Scientist: The target is a bacterial DUF192 domain-containing protein: MHRFSVEVMRTDADRSRGLMYRRSMAADHGMLFDFERTEPVSMWMKNTYLSLDMLFIRADGLIARIAAETEPLSTAIIPSGEPVLAVLELNAGTAARLGLRTGDRVEHPLFRKGR

The starting nanobody, numbered sequentially along its chain, is: EVQLVESGGGLVQPGGSLRLSCAASGFSLSLFGSIHWVRRAPGKGEELVARIDLFDGDTYYADSVKGRFTISADISKNTAYLQMNSLRVEDTAVYYCARLNGYGASDYSIEYLDHWGQGTLVTVSS

Here is the predicted structure of the unmutated complex.
């Protein structure tokens, strides 16, 4: 079990800005993007100086994809590959250091929805 | 329901101008970061013509249209526009507006555009 303090991004403005312009993020912190519906989503690194690990998370909390060590400032599309509810952004290298893999479970109230 | 509806196409002489509109419904243009104009000329594949990043207003244009076309958006009307000036016969195509679900752009790729309008025909002919 690995614990992170997360900012949850729920509005258009918050999600669009994300971690743009941030110079640092604590090793035990992350940003959780709540897209509110399960759909294929894409992310980018526009205006983002920090390299990140992006965890694409299904509505049931399972990691569908990990895009590790993203390229700062890139506007290239980073796709989820399948429908997801959320994306968790962590400092680059966190997934490798903690051994996080697709199929691992992320625990957060966002993912405890009924059928 | 997410919808994009293009309008403003028609027949125009070389050197003329048209303004295309893309009315969005079922979502706010600010939600998804970017709106794209894509064209499909007869016998050719899709070409990304222009993109506007709605967070900060950054734009991209294909080299073939730079200096002649201008993409814009009016968030209050939930509508994007493509102003096309100095039109050439080569600009004849069906023009579509399209979006990602999420963020990202490739200056040359339409691969992840998942919502498209029906298209509007632009014919440039003498």
């Amino acid at each position: 079990m690995h614990r992170f303090s997360v900012e949850v991004m729920r509005t258009d403005a918050d999600r669009s800005r994300g971690l743009m312009y941030r110079r640092s993020m604590a090793a035990d912190h992350g940003m959780l993007f709540d897209f509110e519906r399960t759909e294929p989503v894409s992310m980018w690194m526009k205006n983002t100086y920090l390299s990140l690990d992006m965890l694409f998370i299904r509505a049931d909390g399972l990691i569908a994809r990990i895009a590790a060590e993203t390229e700062p400032l890139s506007t290239a599309i980073i796709p989820s590959g399948e429908p997801v509810l959320a994306v968790l952004e962590l400092n680059a290298g966190t997934a490798a250091r903690l051994g996080l893999r697709t199929g691992d479970r992320v625990e957060h109230p966002l993912f405890r929805k009924g059928r | 329901e997410v919808q994009l509806v293009e309008s403003g196409g028609g027949l125009v002489q070389p050197g003329g101008s048209l303004r295309l509109s893309c009315a969005a419904s079922g979502f706010s243009l600010s939600l998804f970061g970017s709106i794209h104009w894509v064209r499909r000329a007869p016998g050719k594949g899709e070409e990304l013509v222009a993109r506007i990043d709605l967070f900060d207003g950054d734009t991209y244009y294909a080299d073939s249209v730079k200096g002649r076309f201008t993409i814009s958006a009016d968030i209050s009307k939930n509508t994007a526009y493509l102003q096309m000036n100095s039109l050439r016969v080569e600009d004849t195509a069906v023009y579509y507006c399209a979006r990602l679900n999420g963020y990202g752009a490739s200056d040359y790729s339409i691969e992840y555009l998942d919502h498209w309008g029906q298209g509007t025909l632009v014919t440039v002919s003498s």

Colleague: All structures and binding effects here are computed rather than measured.

Scientist: What does changing the nanobody's serine 106 to asparagine do?

Colleague: Computed binding goes down. Ser106, in CDR3, only grazes the target's Ile77. The mutant has no reliable pose, and so faint a contact doesn't explain the loss.

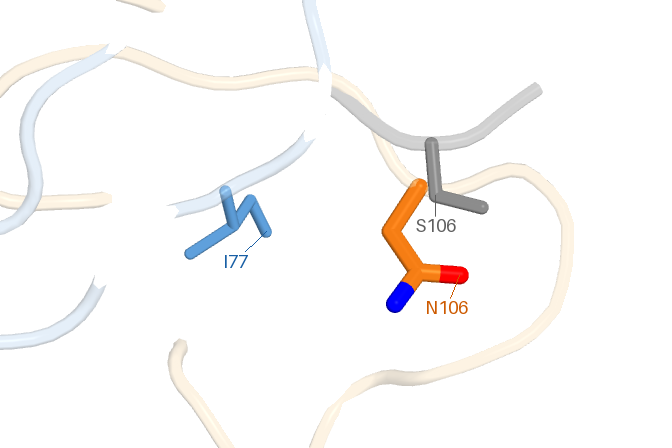
Serine 106 to asparagine beside Ile77, with the old side chain gray, the new one orange and target residues blue. Each close-up shows one of several predicted models, with close polar atoms joined by dashes; the description keeps to bonds found in a majority of the models.

Scientist: And asparagine 101 to serine, in the same loop?

Colleague: That mutant underperforms badly in silico. Asn101 hydrogen-bonds to the target's Glu39 and Pro40 backbone, and pairs backbone to backbone with its Ser42. Serine is probably too short to bridge the first two.

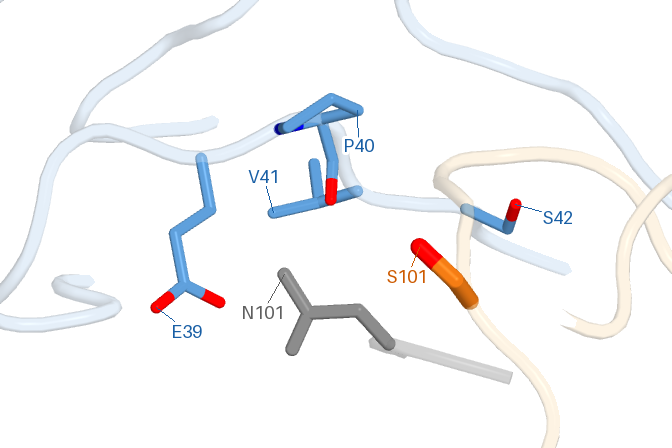
Asparagine 101 to serine, overlaid on the earlier pose near target Glu39, Pro40 and Ser42.

Scientist: What about leucine 31 to phenylalanine, phenylalanine 32 to tyrosine and phenylalanine 55 to isoleucine together?

Colleague: Computed binding falls. In CDR1, Leu31 rests against target Asp12 while Phe32 has no steady partner; in CDR2, Phe55 lies against target Met20. The new contacts are uncertain, and no single substitution can be blamed.

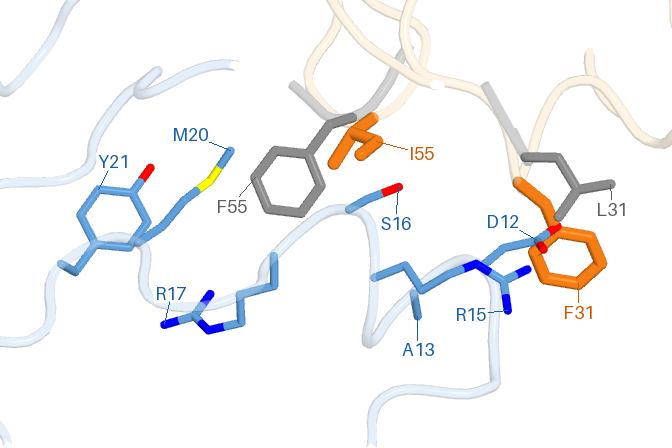
Leucine 31 to phenylalanine and phenylalanine 55 to isoleucine, overlaid on the earlier pose near target Asp12 and Met20.

Scientist: Aspartate 56 to glutamine, with glycine 102 to tyrosine?

Colleague: Computed binding goes down sharply. Asp56 in CDR2 forms a salt bridge with target Lys46, which neutral glutamine cannot keep. Gly102 in CDR3 just brushes target Ser42, and a ring may not fit there. Either could account for the drop.

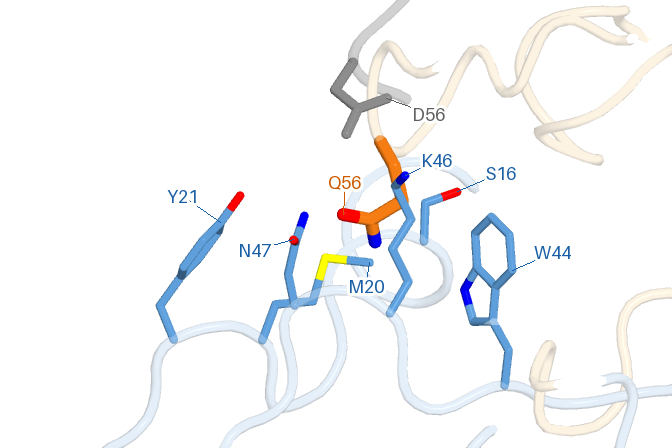
Aspartate 56 to glutamine, overlaid on the earlier pose near target Lys46.

Scientist: How do glycine 104 to aspartate and serine 106 to arginine fare?

Colleague: They underperform by a wide margin in silico. Both original CDR3 residues skim target Ile77, and Gly104 also skims the target's Trp44 and Thr75. Larger, charged side chains may be hard to accommodate beside this mostly nonpolar patch.

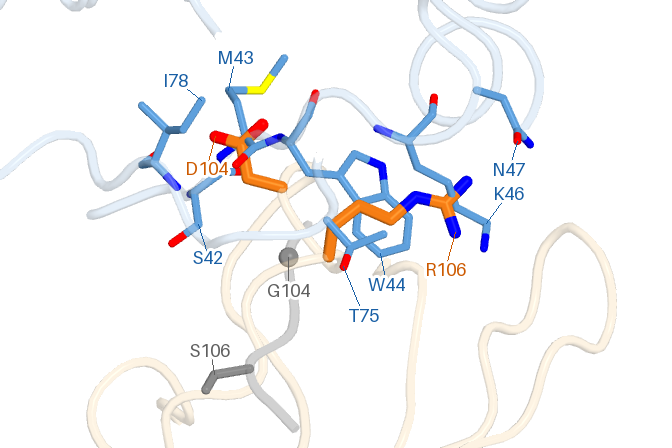
Glycine 104 to aspartate and serine 106 to arginine, overlaid on the earlier pose near target Trp44 and Thr75.

Scientist: Suppose we combine aspartate 53 to isoleucine, phenylalanine 55 to isoleucine and alanine 105 to proline?

Colleague: Computed binding goes down, so the start remains the best design so far. Asp53 in CDR2 touches target Trp44 and forms a salt bridge with target Lys46, while Phe55 meets target Met20. Ala105 in CDR3 shares a backbone hydrogen bond with target Thr75. Proline lacks an amide hydrogen and restricts the backbone, so it might disturb that pairing, but its effect isn't isolated.

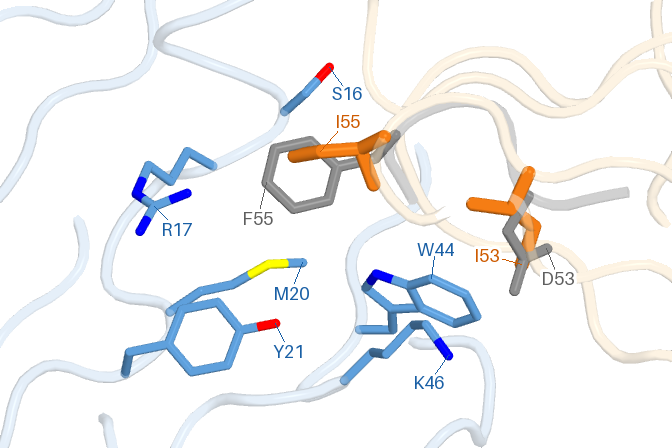
Aspartate 53 to isoleucine and phenylalanine 55 to isoleucine near target Met20, Trp44 and Lys46.

Scientist: What about leucine 31 to phenylalanine and phenylalanine 32 to tyrosine, with aspartate 114 to phenylalanine?

Colleague: This mutant outperforms the start in silico, and all three substitutions carry forward. Phe31 keeps leucine's contact with target Asp12, adds target Ala13, and hydrogen-bonds through its backbone to target Ser16. Tyr32 has no steady partner. In CDR3, Phe114 settles against target Pro40, which aspartate hardly reached. Broader packing by the two phenylalanines plausibly helps, though the credit can't be divided.

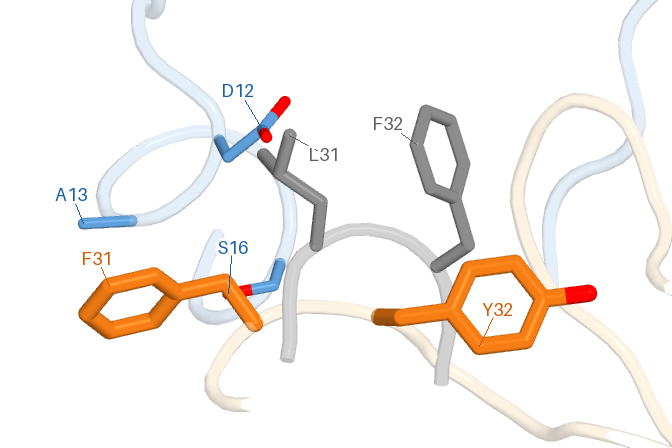
Leucine 31 to phenylalanine and phenylalanine 32 to tyrosine near target Asp12, Ala13 and Ser16, with the old binder overlaid on the new pose.

Scientist: From there, tyrosine 103 to histidine?

Colleague: Computed binding drops. Tyr103 in CDR3 nestles among the target's Arg15, Ser16, Phe35, Met43 and Trp44, with hydrogen bonds to the backbones of its Ser16 and Ser42. The smaller, more polar histidine probably fills that pocket less well.

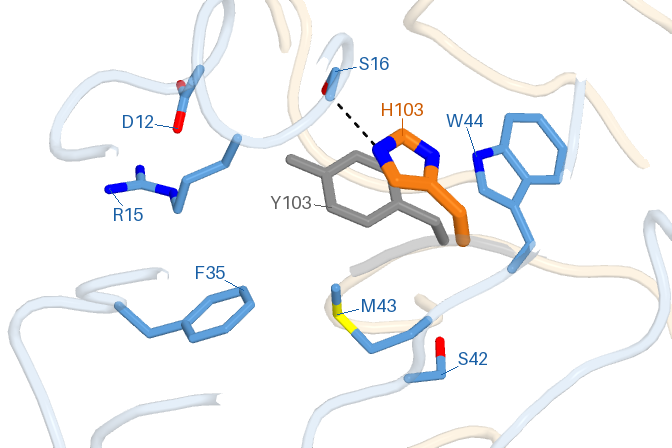
Tyrosine 103 to histidine among target Arg15, Ser16, Phe35, Met43 and Trp44.

Scientist: Asparagine 101 to tyrosine, plus glycine 104 to isoleucine?

Colleague: The pair heavily underperforms the best design so far in silico. Tyrosine is unlikely to reproduce asparagine's hydrogen bonds to target Glu39 and Pro40, and isoleucine may crowd target Trp44, Thr75 and Ile77, which glycine lightly touches. No dependable pose confirms either idea.

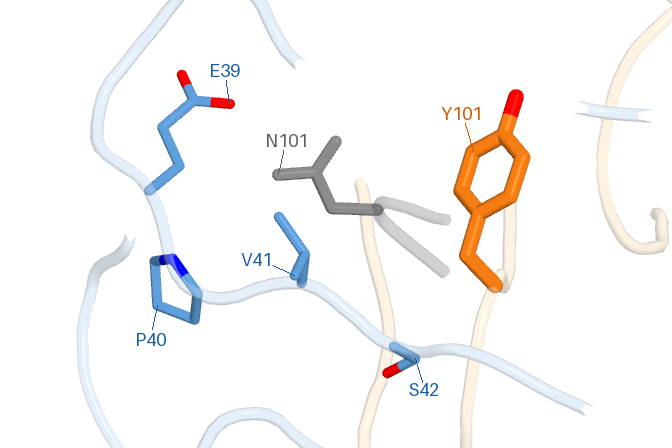
Asparagine 101 to tyrosine, overlaid on the earlier pose near target Glu39, Pro40 and Ser42.

Scientist: What happens with phenylalanine 31 to aspartate and phenylalanine 114 to aspartate?

Colleague: Computed binding falls steeply. The mutant gives up the rings covering the target's Asp12, Ala13 and Pro40. Position 31 also brings a negative charge near target Asp12, so repulsion may compound the lost packing.

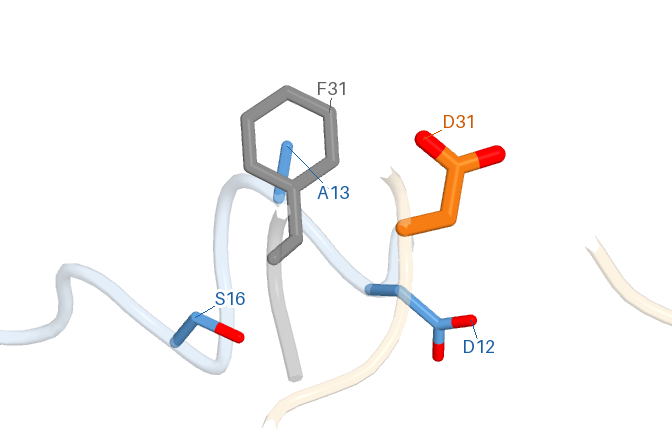
Phenylalanine 31 to aspartate beside target Asp12, Ala13 and Ser16.

Scientist: And glycine 33 to threonine, asparagine 101 to phenylalanine and glycine 102 to serine?

Colleague: In silico, that mutant underperforms severely. Phenylalanine's side chain cannot make Asn101's hydrogen bonds. Gly33 in CDR1 grazes target Trp44, and Gly102 grazes target Phe35 and Ser42, so added side chains could also crowd the interface or reshape the loops.

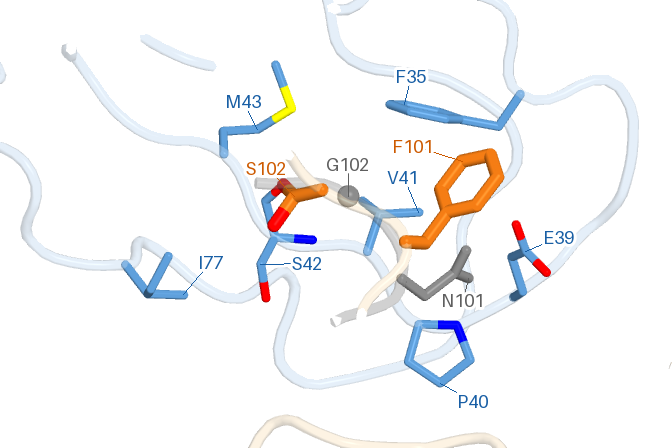
Asparagine 101 to phenylalanine and glycine 102 to serine near target Phe35, Glu39, Pro40 and Ser42.

Scientist: What does serine 106 to asparagine do on the best design so far?

Colleague: Computed binding goes up, and Asn106 is kept. Like serine, it only brushes target Ile77, so the contacts don't explain the gain. The same substitution underperforms on the starting design, suggesting that its effect depends on the rest of the sequence.

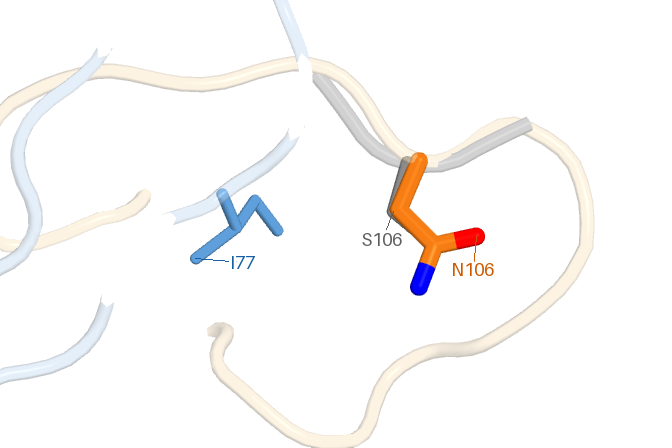
Serine 106 to asparagine beside target Ile77.

Scientist: How about aspartate 53 to isoleucine with phenylalanine 55 to isoleucine?

Colleague: The mutant outperforms in silico, and both substitutions stay. Position 53 trades its salt bridge with target Lys46 for packing against target Trp44 and Thr75, whose ring and methyl group should suit isoleucine. Ile55 retains phenylalanine's contacts with target Met20 and Lys46, and the binder's Tyr103 gains a backbone hydrogen bond to target Ser42. This casts suspicion on the proline that accompanies this pair earlier, although the surrounding sequence differs too.

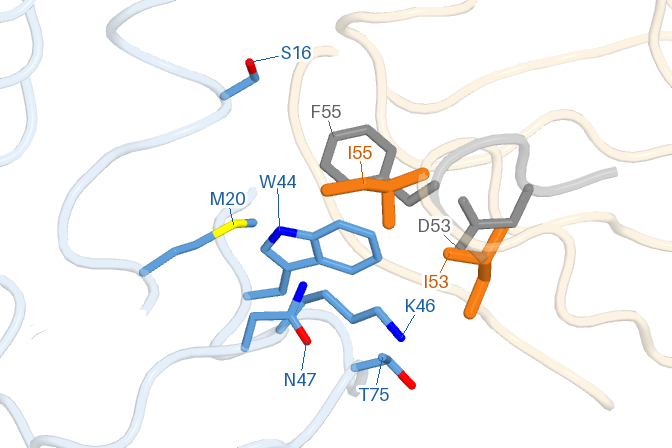
Aspartate 53 to isoleucine and phenylalanine 55 to isoleucine near target Met20, Trp44, Lys46 and Thr75.

Scientist: Tyrosine 112 to isoleucine?

Colleague: Computed binding goes far down. Tyr112 in CDR3 lies against the target's Ile77 and Pro79. Isoleucine is hydrophobic, but its short, branched shape probably cannot span them as a flat ring does.

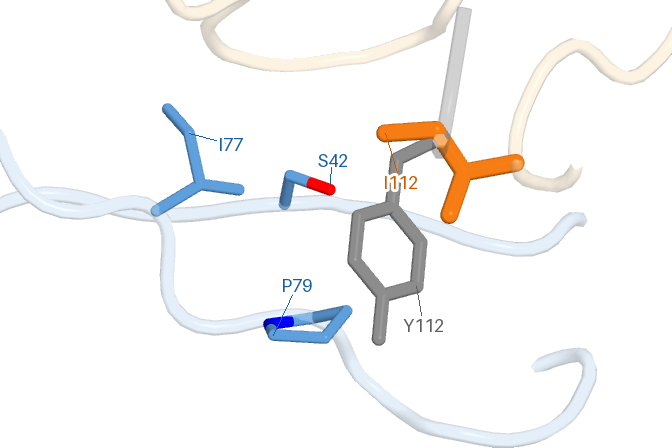
Tyrosine 112 to isoleucine near target Ile77 and Pro79.

Scientist: What of tyrosine 112 to lysine with phenylalanine 114 to arginine?

Colleague: Together they greatly underperform in silico. Tyr112 covers target Ile77 and Pro79, and Phe114 covers target Glu39 and Pro40. Flexible, charged chains likely replace that packing poorly, even with a glutamate nearby for arginine.

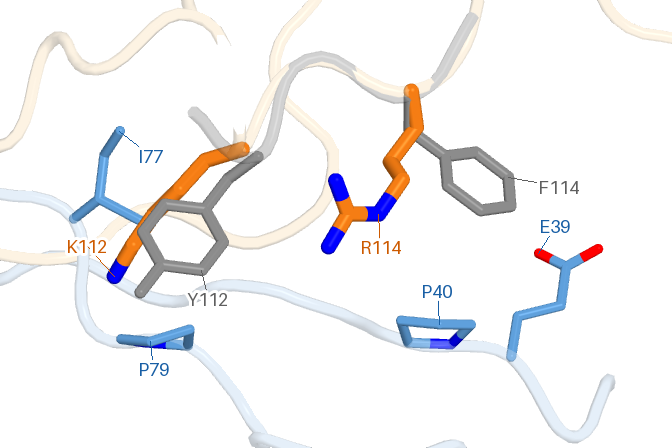
Tyrosine 112 to lysine and phenylalanine 114 to arginine, overlaid on the earlier pose near target Glu39, Pro40, Ile77 and Pro79.

Scientist: And tyrosine 112 to tryptophan?

Colleague: Computed binding goes down, so tyrosine stays. Tryptophan reaches the same target residues, Ile77 and Pro79, so the contacts alone don't explain the loss. It costs less than isoleucine, which fits a preference for an aromatic ring.

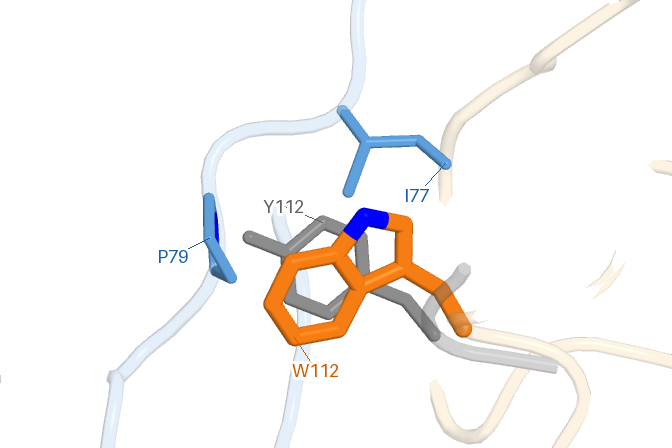
Tyrosine 112 to tryptophan against target Ile77 and Pro79.

Scientist: Which design is best overall?

Colleague: The one carrying Phe31, Tyr32, Ile53, Ile55, Asn106 and Phe114. It far outperforms the start in silico, with a moderately confident predicted interface. Its sequence is: EVQLVESGGGLVQPGGSLRLSCAASGFSLSFYGSIHWVRRAPGKGEELVARIILIDGDTYYADSVKGRFTISADISKNTAYLQMNSLRVEDTAVYYCARLNGYGANDYSIEYLFHWGQGTLVTVSS

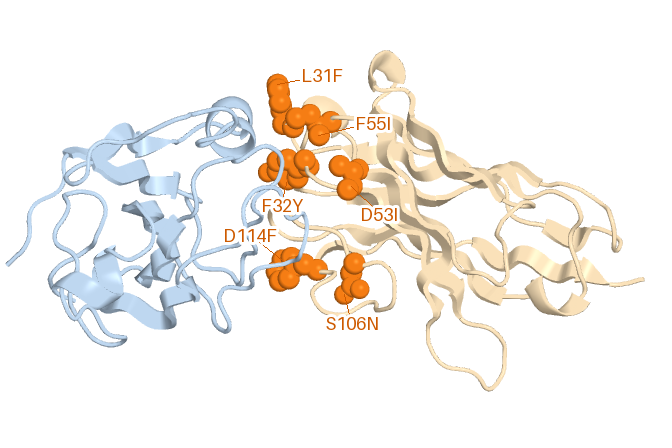
The final complex, with the target pale blue, the binder pale orange and side chains that differ from the start as orange spheres.

Scientist: So what does this target want from a binder?

Colleague: The predictions favor a CDR3 with asparagine at 101, hydrogen-bonding to the target's Glu39 and Pro40, and tyrosine at 103, filling the pocket by its Phe35, Met43 and Trp44. They also favor tyrosine at 112, over target Ile77 and Pro79. Single substitutions support all three. Asparagine at 106 rests against target Ile77 in the final model, but its benefit depends on context.

Evidence from combined substitutions favors aromatics at 31 and 32 by the target's Asp12, phenylalanine at 114 on its Pro40, and isoleucines at 53 and 55 against its Trp44 and Met20, with aspartate kept at 56 for its Lys46.

The predictions argue against shortening Asn101 or replacing either of those CDR3 tyrosines. Less certainly, they disfavor rings at 101, larger residues in place of Gly33, Gly102 or Gly104, proline at 105, and charges at 31, 112 or 114.